Researcher: The target is small ribosomal subunit protein uS17c: MAKKETSGIVVSNKMNKTIVVAVKKQIPHKKYGKIITKTNKYYAHDSFNECCIGDRVKIQEIRPLSKNKRWNLIELITKK

The starting binder is a nanobody, numbered sequentially along its chain: EVQLVESGGGLVQTGDSLRLSCAASGSISSINEMAWFRQAPGKQRELVARVLDEDATSYADFAKVRFTISRDTAKQTVYLQMSSLRPEDTAVYYCAVDDYYNNYWGQGTQVTVSS

Backbone model:
Amino acid sequence: MAKKETSGIVVSNKMNKTIVVAVKKQIPHKKYGKIITKTNKYYAHDSFNECCIGDRVKIQEIRPLSKNKRWNLIELITKK
Amino acid sequence: EVQLVESGGGLVQTGDSLRLSCAASGSISSINEMAWFRQAPGKQRELVARVLDEDATSYADFAKVRFTISRDTAKQTVYLQMSSLRPEDTAVYYCAVDDYYNNYWGQGTQVTVSS
């Protein structure tokens, strides 16, 4: 089974080994036919506390580590 | 008491290959991630490669073609096969393990690539 991957911007790194990643998607609005932007925030495990706010990262879905943490940091794409 | 022990470093020439190994001296329950980092003199420590659950891997740009990370989870051992080595690969290489709660770091092994 392929695991989901997505990329986004780190918006919080205050918790030990945990980052919050904001992922924006542009989705067609079915009723009006225009493009809207949805932003989802994901908690991801940052094994070695590598990330800073503003970094662009790739995260991969995992089995839940806790109620809210279902992603791992897999790649730090761009440092801010 | 858990210690990570790196081996396989040394002095080589441009174009040579090296295989680094890192094994844990004690039991680490629920390994999440194993990784290699490196630090050249005067530079910040940087990720080389990581391996996660189900052998998902990720590499730094400089390593994507020339280096391969692998692991033997039963032996708590991670490897880095380095090929086509260049002088800019000269650094101390550190292995690292994450078990969700704790990080384990090796002492580092020196890799020196002469021209």

Where does it sit?

Modeller: Binder Ala35, Phe37, Ala96 and Trp105 surround target Phe48. Nearby, CDR1 and CDR3 reach target Lys17, His45 and Ser47, while CDR2 lies against target Asn72 and Ile74. All structures and binding outcomes here are computed, not measured.

Researcher: Where does a variant with A56N in CDR2 and N103L in CDR3 land relative to the starting design?

Modeller: Below it, as predicted. Asn56 gains contact with target Ile74. Leu103 still meets target Phe48 but cannot make Asn103's hydrogen bonds to Lys17 and the Ser47 backbone, a plausible cost.

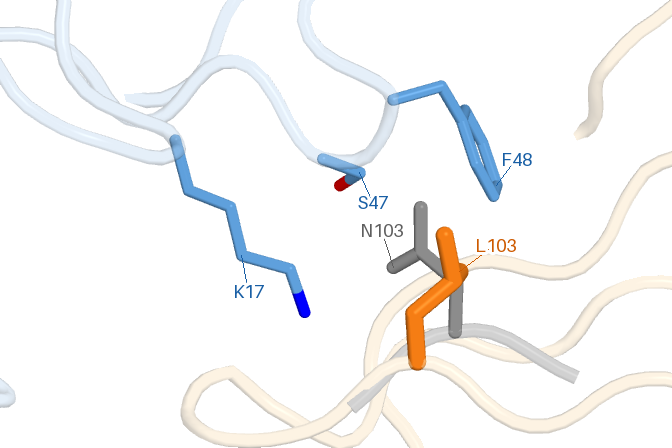
N103L beside target Lys17, Ser47 and Phe48, with the old side chain gray, the new orange and the target blue. Each close-up shows one of several predicted models, with close polar atoms joined by dashes; the discussion ignores those that don't recur across predictions.

Researcher: Would you expect E33Q in CDR1 with D98S in CDR3 to destabilise the complex?

Modeller: Yes, likely severely; no reliable binding arrangement emerges. Binder Glu33 and Asp98 both hydrogen-bond to target Ser47, and Asp98 adds a salt bridge to Lys17. Both charges vanish together, so blame cannot be divided.

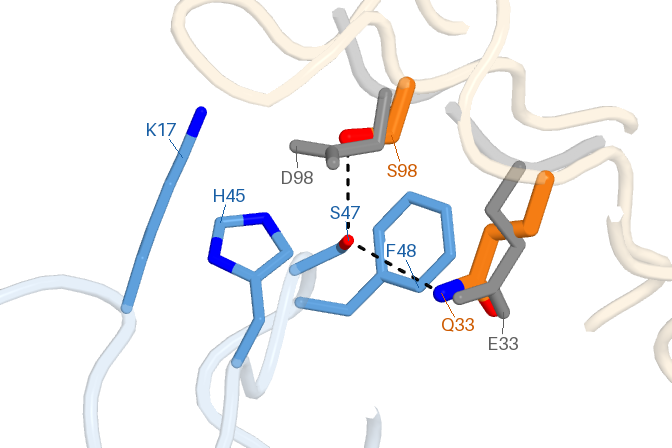
E33Q and D98S near target Lys17, His45, Ser47 and Phe48.

Researcher: Is D98H alone a gain-of-affinity substitution?

Modeller: No, predicted affinity falls sharply, and the binder's placement becomes uncertain. Histidine is bulkier and lacks the negative charge, suggesting that the spot between target Lys17, His45 and Ser47 suits a small acid.

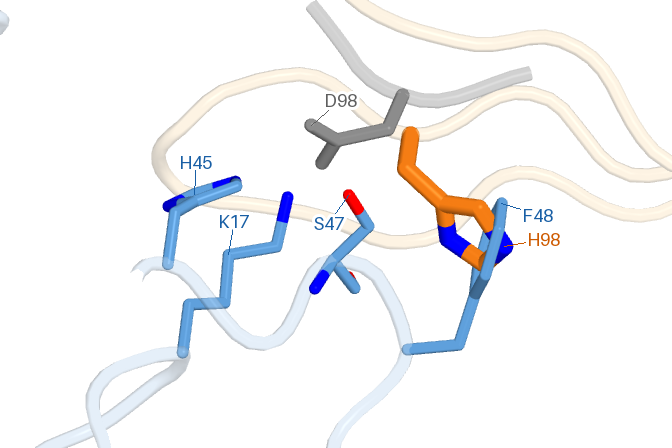
D98H laid onto the earlier design's pose, with target Lys17, His45, Ser47 and Phe48.

Researcher: Would E33D with D53G in CDR2 hurt how this binder sticks?

Modeller: Yes, it's predicted to hurt. The shorter Asp33 keeps the hydrogen bond to target Ser47, and Gly53 gives up only a faint contact with target Lys3. Binder Lys64 loses its salt bridge to target Glu75, though the reason is unclear.

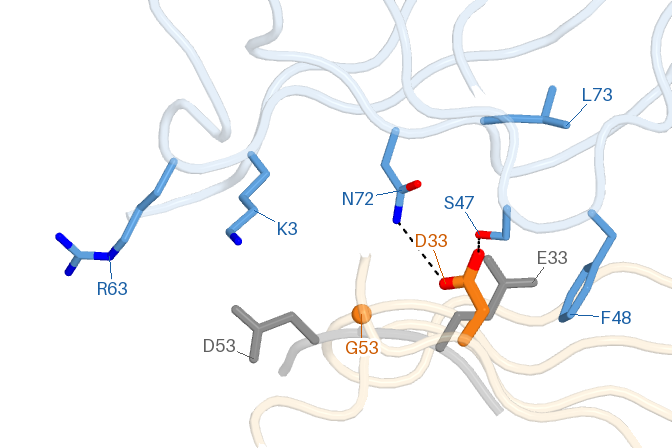
E33D and D53G with target Lys3, Ser47 and Phe48.

Researcher: Would D53W with Y100N in CDR3 outcompete the starting design?

Modeller: Plausibly not; they look evenly matched. Trp53 finds no lasting partner. Asn100 trades tyrosine's contact with target His45 and Leu65 for a hydrogen bond to Arg70, perhaps an even exchange.

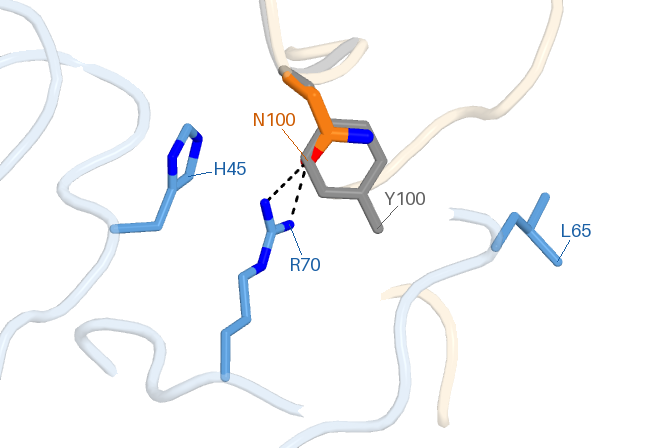
Y100N near target His45, Leu65 and Arg70.

Researcher: Where does S58D in CDR2, with V97R and Y100G in CDR3, land?

Modeller: Far below the start, with no dependable modelled complex. Binder Ser58 had hydrogen-bonded to the target's Ile74 backbone, and aspartate there might be repelled by neighbouring Glu75. But Arg97 also replaces a valine grazing target Phe48, and Gly100 removes a ring, so the cause is unresolved.

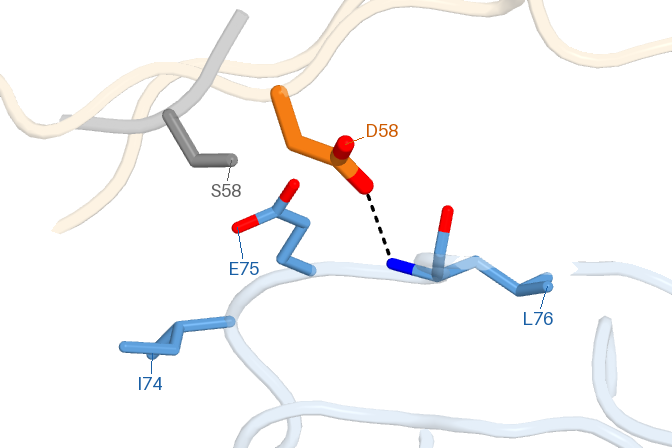
S58D beside target Ile74, Glu75 and Leu76.

Researcher: Would you expect D53Y alone to destabilise the complex?

Modeller: No, it is likely stabilised, and this becomes the current lead. Asp53 only brushed target Lys3, and Tyr53 has no consistent contact. Binder Glu33 gains a hydrogen bond to target Asn72 while binder Asn103 loses one to Lys17, which hardly explains the gain.

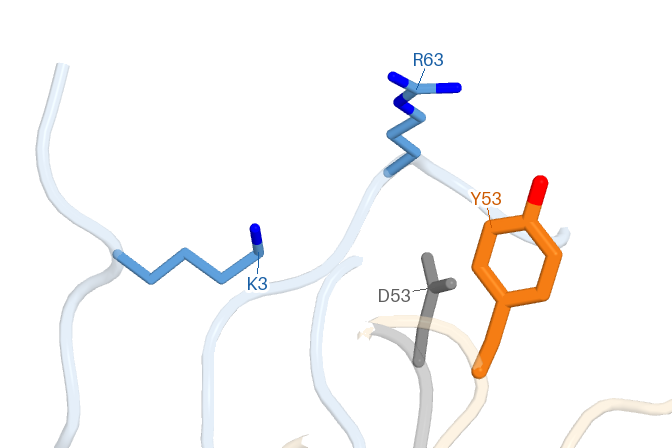
D53Y near target Lys3 and Arg63.

Researcher: Do E54N and Y59F in CDR2, plus Y100H, raise affinity?

Modeller: Yes, predicted affinity improves, and all three join the current lead. Asn54 exchanges a salt bridge with target Lys3 for a hydrogen bond to Gln60. Position 59 stays off the target, and His100 keeps target His45 and Leu65 but loses Lys69. Binder Tyr53 now rests against target Ile62 and Arg63, hydrogen-bonding to the latter's backbone, so a reseated CDR2 may be the benefit.

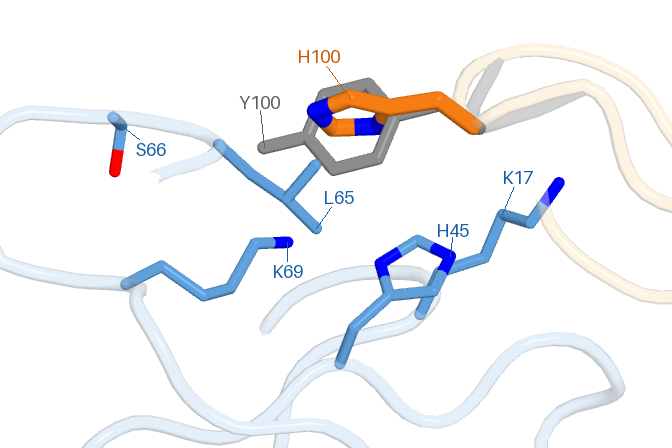
Y100H with target His45, Leu65 and Lys69.

Researcher: Would Y53Q with S58Y hurt binding?

Modeller: Yes, that is the prediction. Gln53 merely skims the target's Ile62 and Arg63, where the ring was seated. Tyr58 touches target Ile74 and Glu75 but drops serine's backbone hydrogen bond. Either substitution could be responsible.

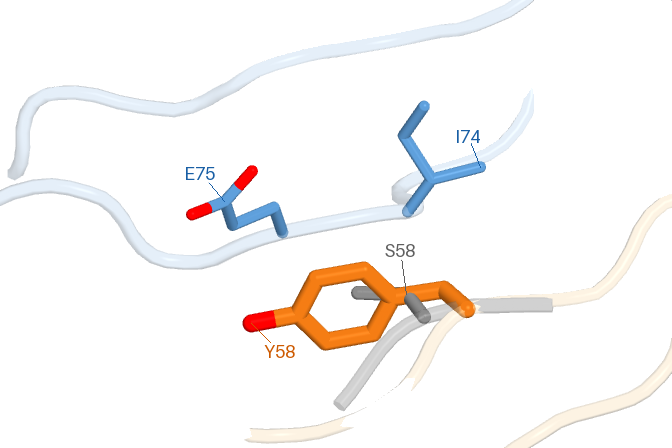
S58Y against target Ile74 and Glu75.

Researcher: Would N32L in CDR1 with S58G outcompete the current lead?

Modeller: Yes, plausibly it would, and both carry forward. Leu32 swaps hydrogen bonds to target Ser47 and Asn72 for contact with His45 and Leu65, a surface that seems to suit a nonpolar side chain. Gly58 largely releases target Ile74, while binder Phe59's backbone gains a hydrogen bond to target Glu75 and binder Ser30 gains one to Arg63.

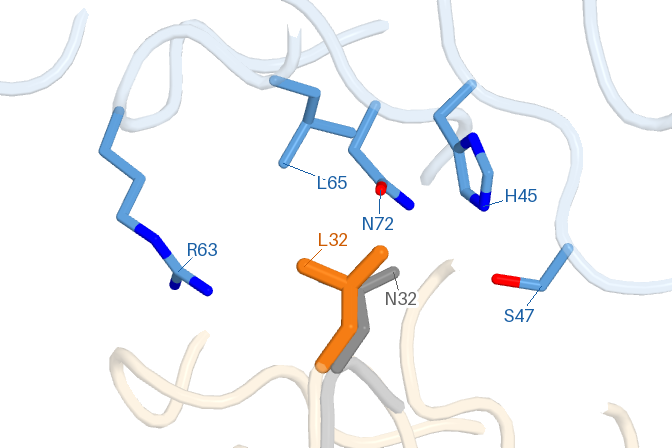
N32L among target His45, Ser47, Leu65 and Asn72.

Researcher: Where does D98H with H100L land relative to the current lead?

Modeller: Below it in the predictions. Leu100 preserves contact with target Leu65. His98 fits this time and hydrogen-bonds to target His45, but the Lys17 salt bridge and Ser47 hydrogen bond are gone, again pointing to the acid's value.

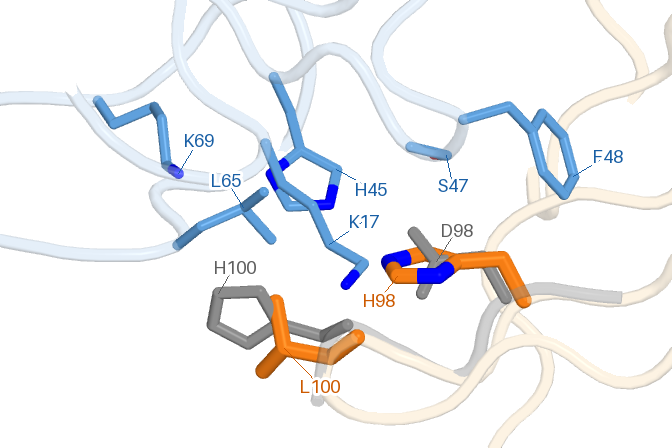
D98H and H100L with target Lys17, His45, Ser47 and Leu65.

Researcher: Would you expect D98L with N103Q to destabilise the complex?

Modeller: Yes, likely by a lot, and no trustworthy placement remains. Leucine cannot supply Asp98's polar contacts, and the longer glutamine may misalign those that Asn103 makes with target Lys17 and Ser47.

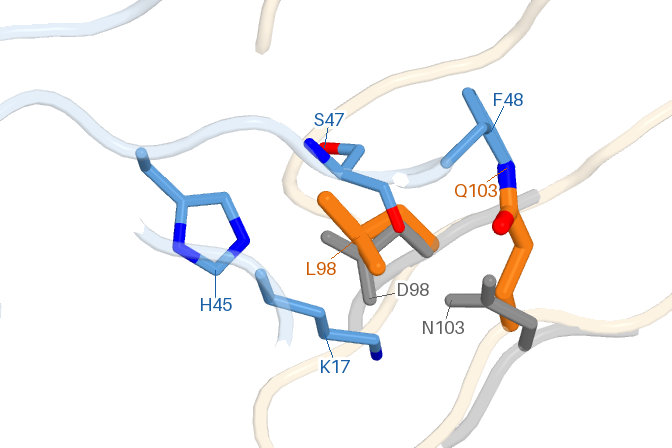
D98L and N103Q laid onto the earlier design's pose, with target Lys17, His45, Ser47 and Phe48.

Researcher: Are L32Y, F59Y and H100Y together a gain in affinity?

Modeller: No, they reduce predicted affinity. Tyr32 adds a hydrogen bond to target Asn72, Tyr100 adds contact with His45 and Lys69, and Tyr59 keeps the backbone bond to Glu75. Yet binder Ser30 loses target Arg63 and binder Tyr53 loses Ile62, so the extra bulk may displace neighbours.

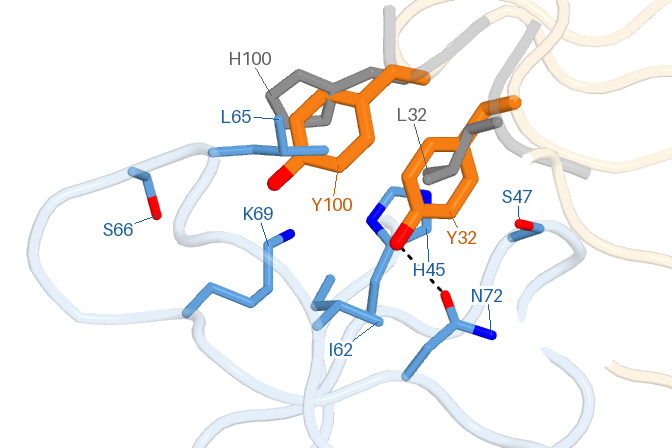
L32Y and H100Y with target His45, Leu65, Lys69 and Asn72.

Researcher: Would N54G with A96F in CDR3 hurt binding?

Modeller: Yes, it's predicted to hurt badly, leaving the complex ill-defined. Gly54 cannot make asparagine's hydrogen bond to target Gln60. Binder Ala96 already touches target Phe48, so a ring may crowd it, though neither substitution is isolated.

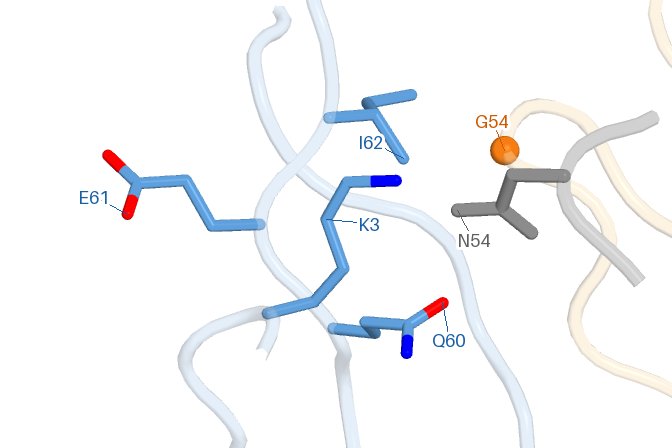
N54G near target Lys3, Gln60, Glu61 and Ile62.

Researcher: Would E33H outcompete the current lead?

Modeller: No, plausibly it would lose heavily. His33 still contacts target Ser47 and Phe48, but its position's hydrogen bond to Asn72 disappears, as does binder Ser30's to Arg63. Glutamate's reach and hydrogen bonding apparently outweigh sitting near the like-charged target Glu50.

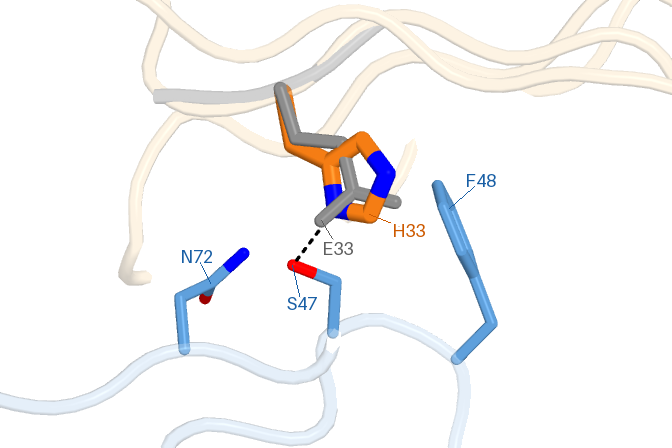
E33H beside target Ser47, Phe48 and Asn72.

Researcher: Where does S30D in CDR1, with F59Y and H100G, land?

Modeller: On par, by prediction, so the current lead stays. Asp30 loses the hydrogen bond to target Arg63, Gly100 loses Leu65, and Tyr59 keeps its backbone bond to Glu75. These side chains look fairly forgiving.

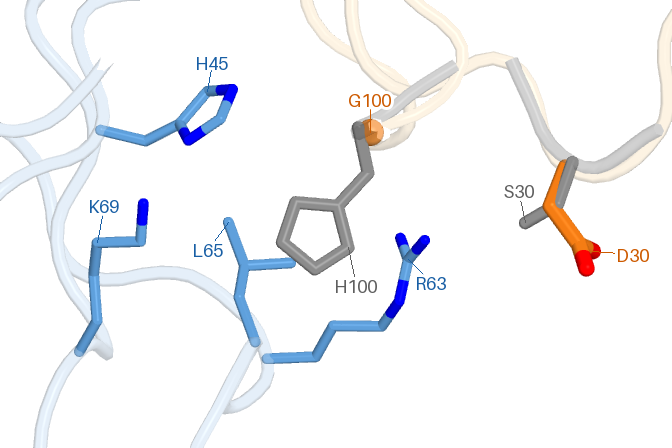
S30D and H100G with target His45, Arg63, Leu65 and Lys69.

Researcher: Would you expect L52F and Y53H in CDR2, with H100W, to destabilise the complex?

Modeller: Yes, likely greatly. Phe52 retains leucine's contacts with target Asn72 and Ile74, and Trp100 spreads across His45, Leu65 and Lys69. However, His53 leaves target Ile62 and Arg63, and binder Glu33 loses target Asn72. The added contact does not appear to compensate.

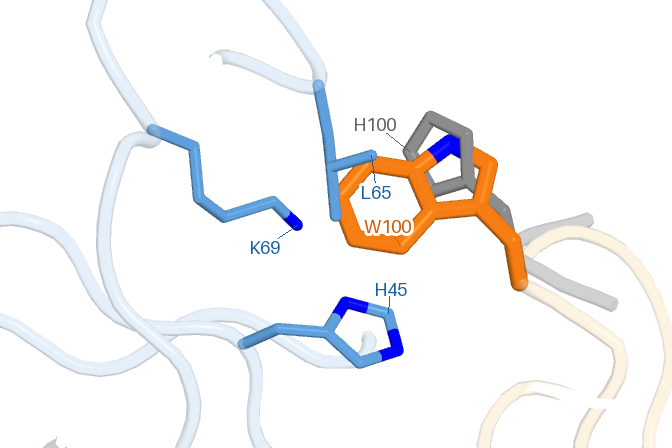
H100W against target His45, Leu65 and Lys69.

Researcher: Which design comes out best overall?

Modeller: The one carrying N32L, D53Y, E54N, S58G, Y59F and Y100H, predicted to bind far better than the start, with a confidently modelled interface: EVQLVESGGGLVQTGDSLRLSCAASGSISSILEMAWFRQAPGKQRELVARVLYNDATGFADFAKVRFTISRDTAKQTVYLQMSSLRPEDTAVYYCAVDDHYNNYWGQGTQVTVSS

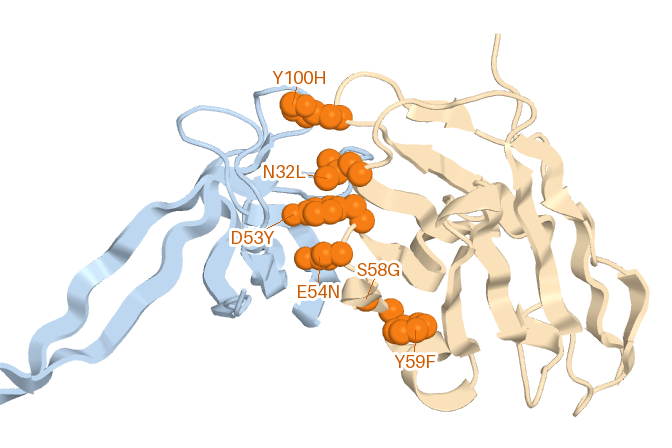
The final complex, with the target pale blue, the binder pale orange and side chains that differ from the start as orange spheres.

Researcher: What does this target want from a binder?

Modeller: The predictions favor a snug pocket for target Phe48, lined by binder Ala35, Phe37, Ala96 and Trp105. Beside it they favor binder Asp98, Glu33 and Asn103, whose polar groups serve target Lys17, His45, Ser47 and Asn72. Binder Arg50 and Lys64 pair with target Glu50 and Glu75, although neither is varied here.

At the edges, the predictions favor Tyr53 against target Ile62 and Arg63. With less certainty, since they arrive alongside other substitutions, they favor nonpolar Leu32 against target His45 and Leu65, polar Asn54 toward Gln60, and a tiny residue at binder position 58. Binder position 100 looks tolerant. They argue against removing the acid at 98 or replacing Glu33, and against adding bulk merely for more contact.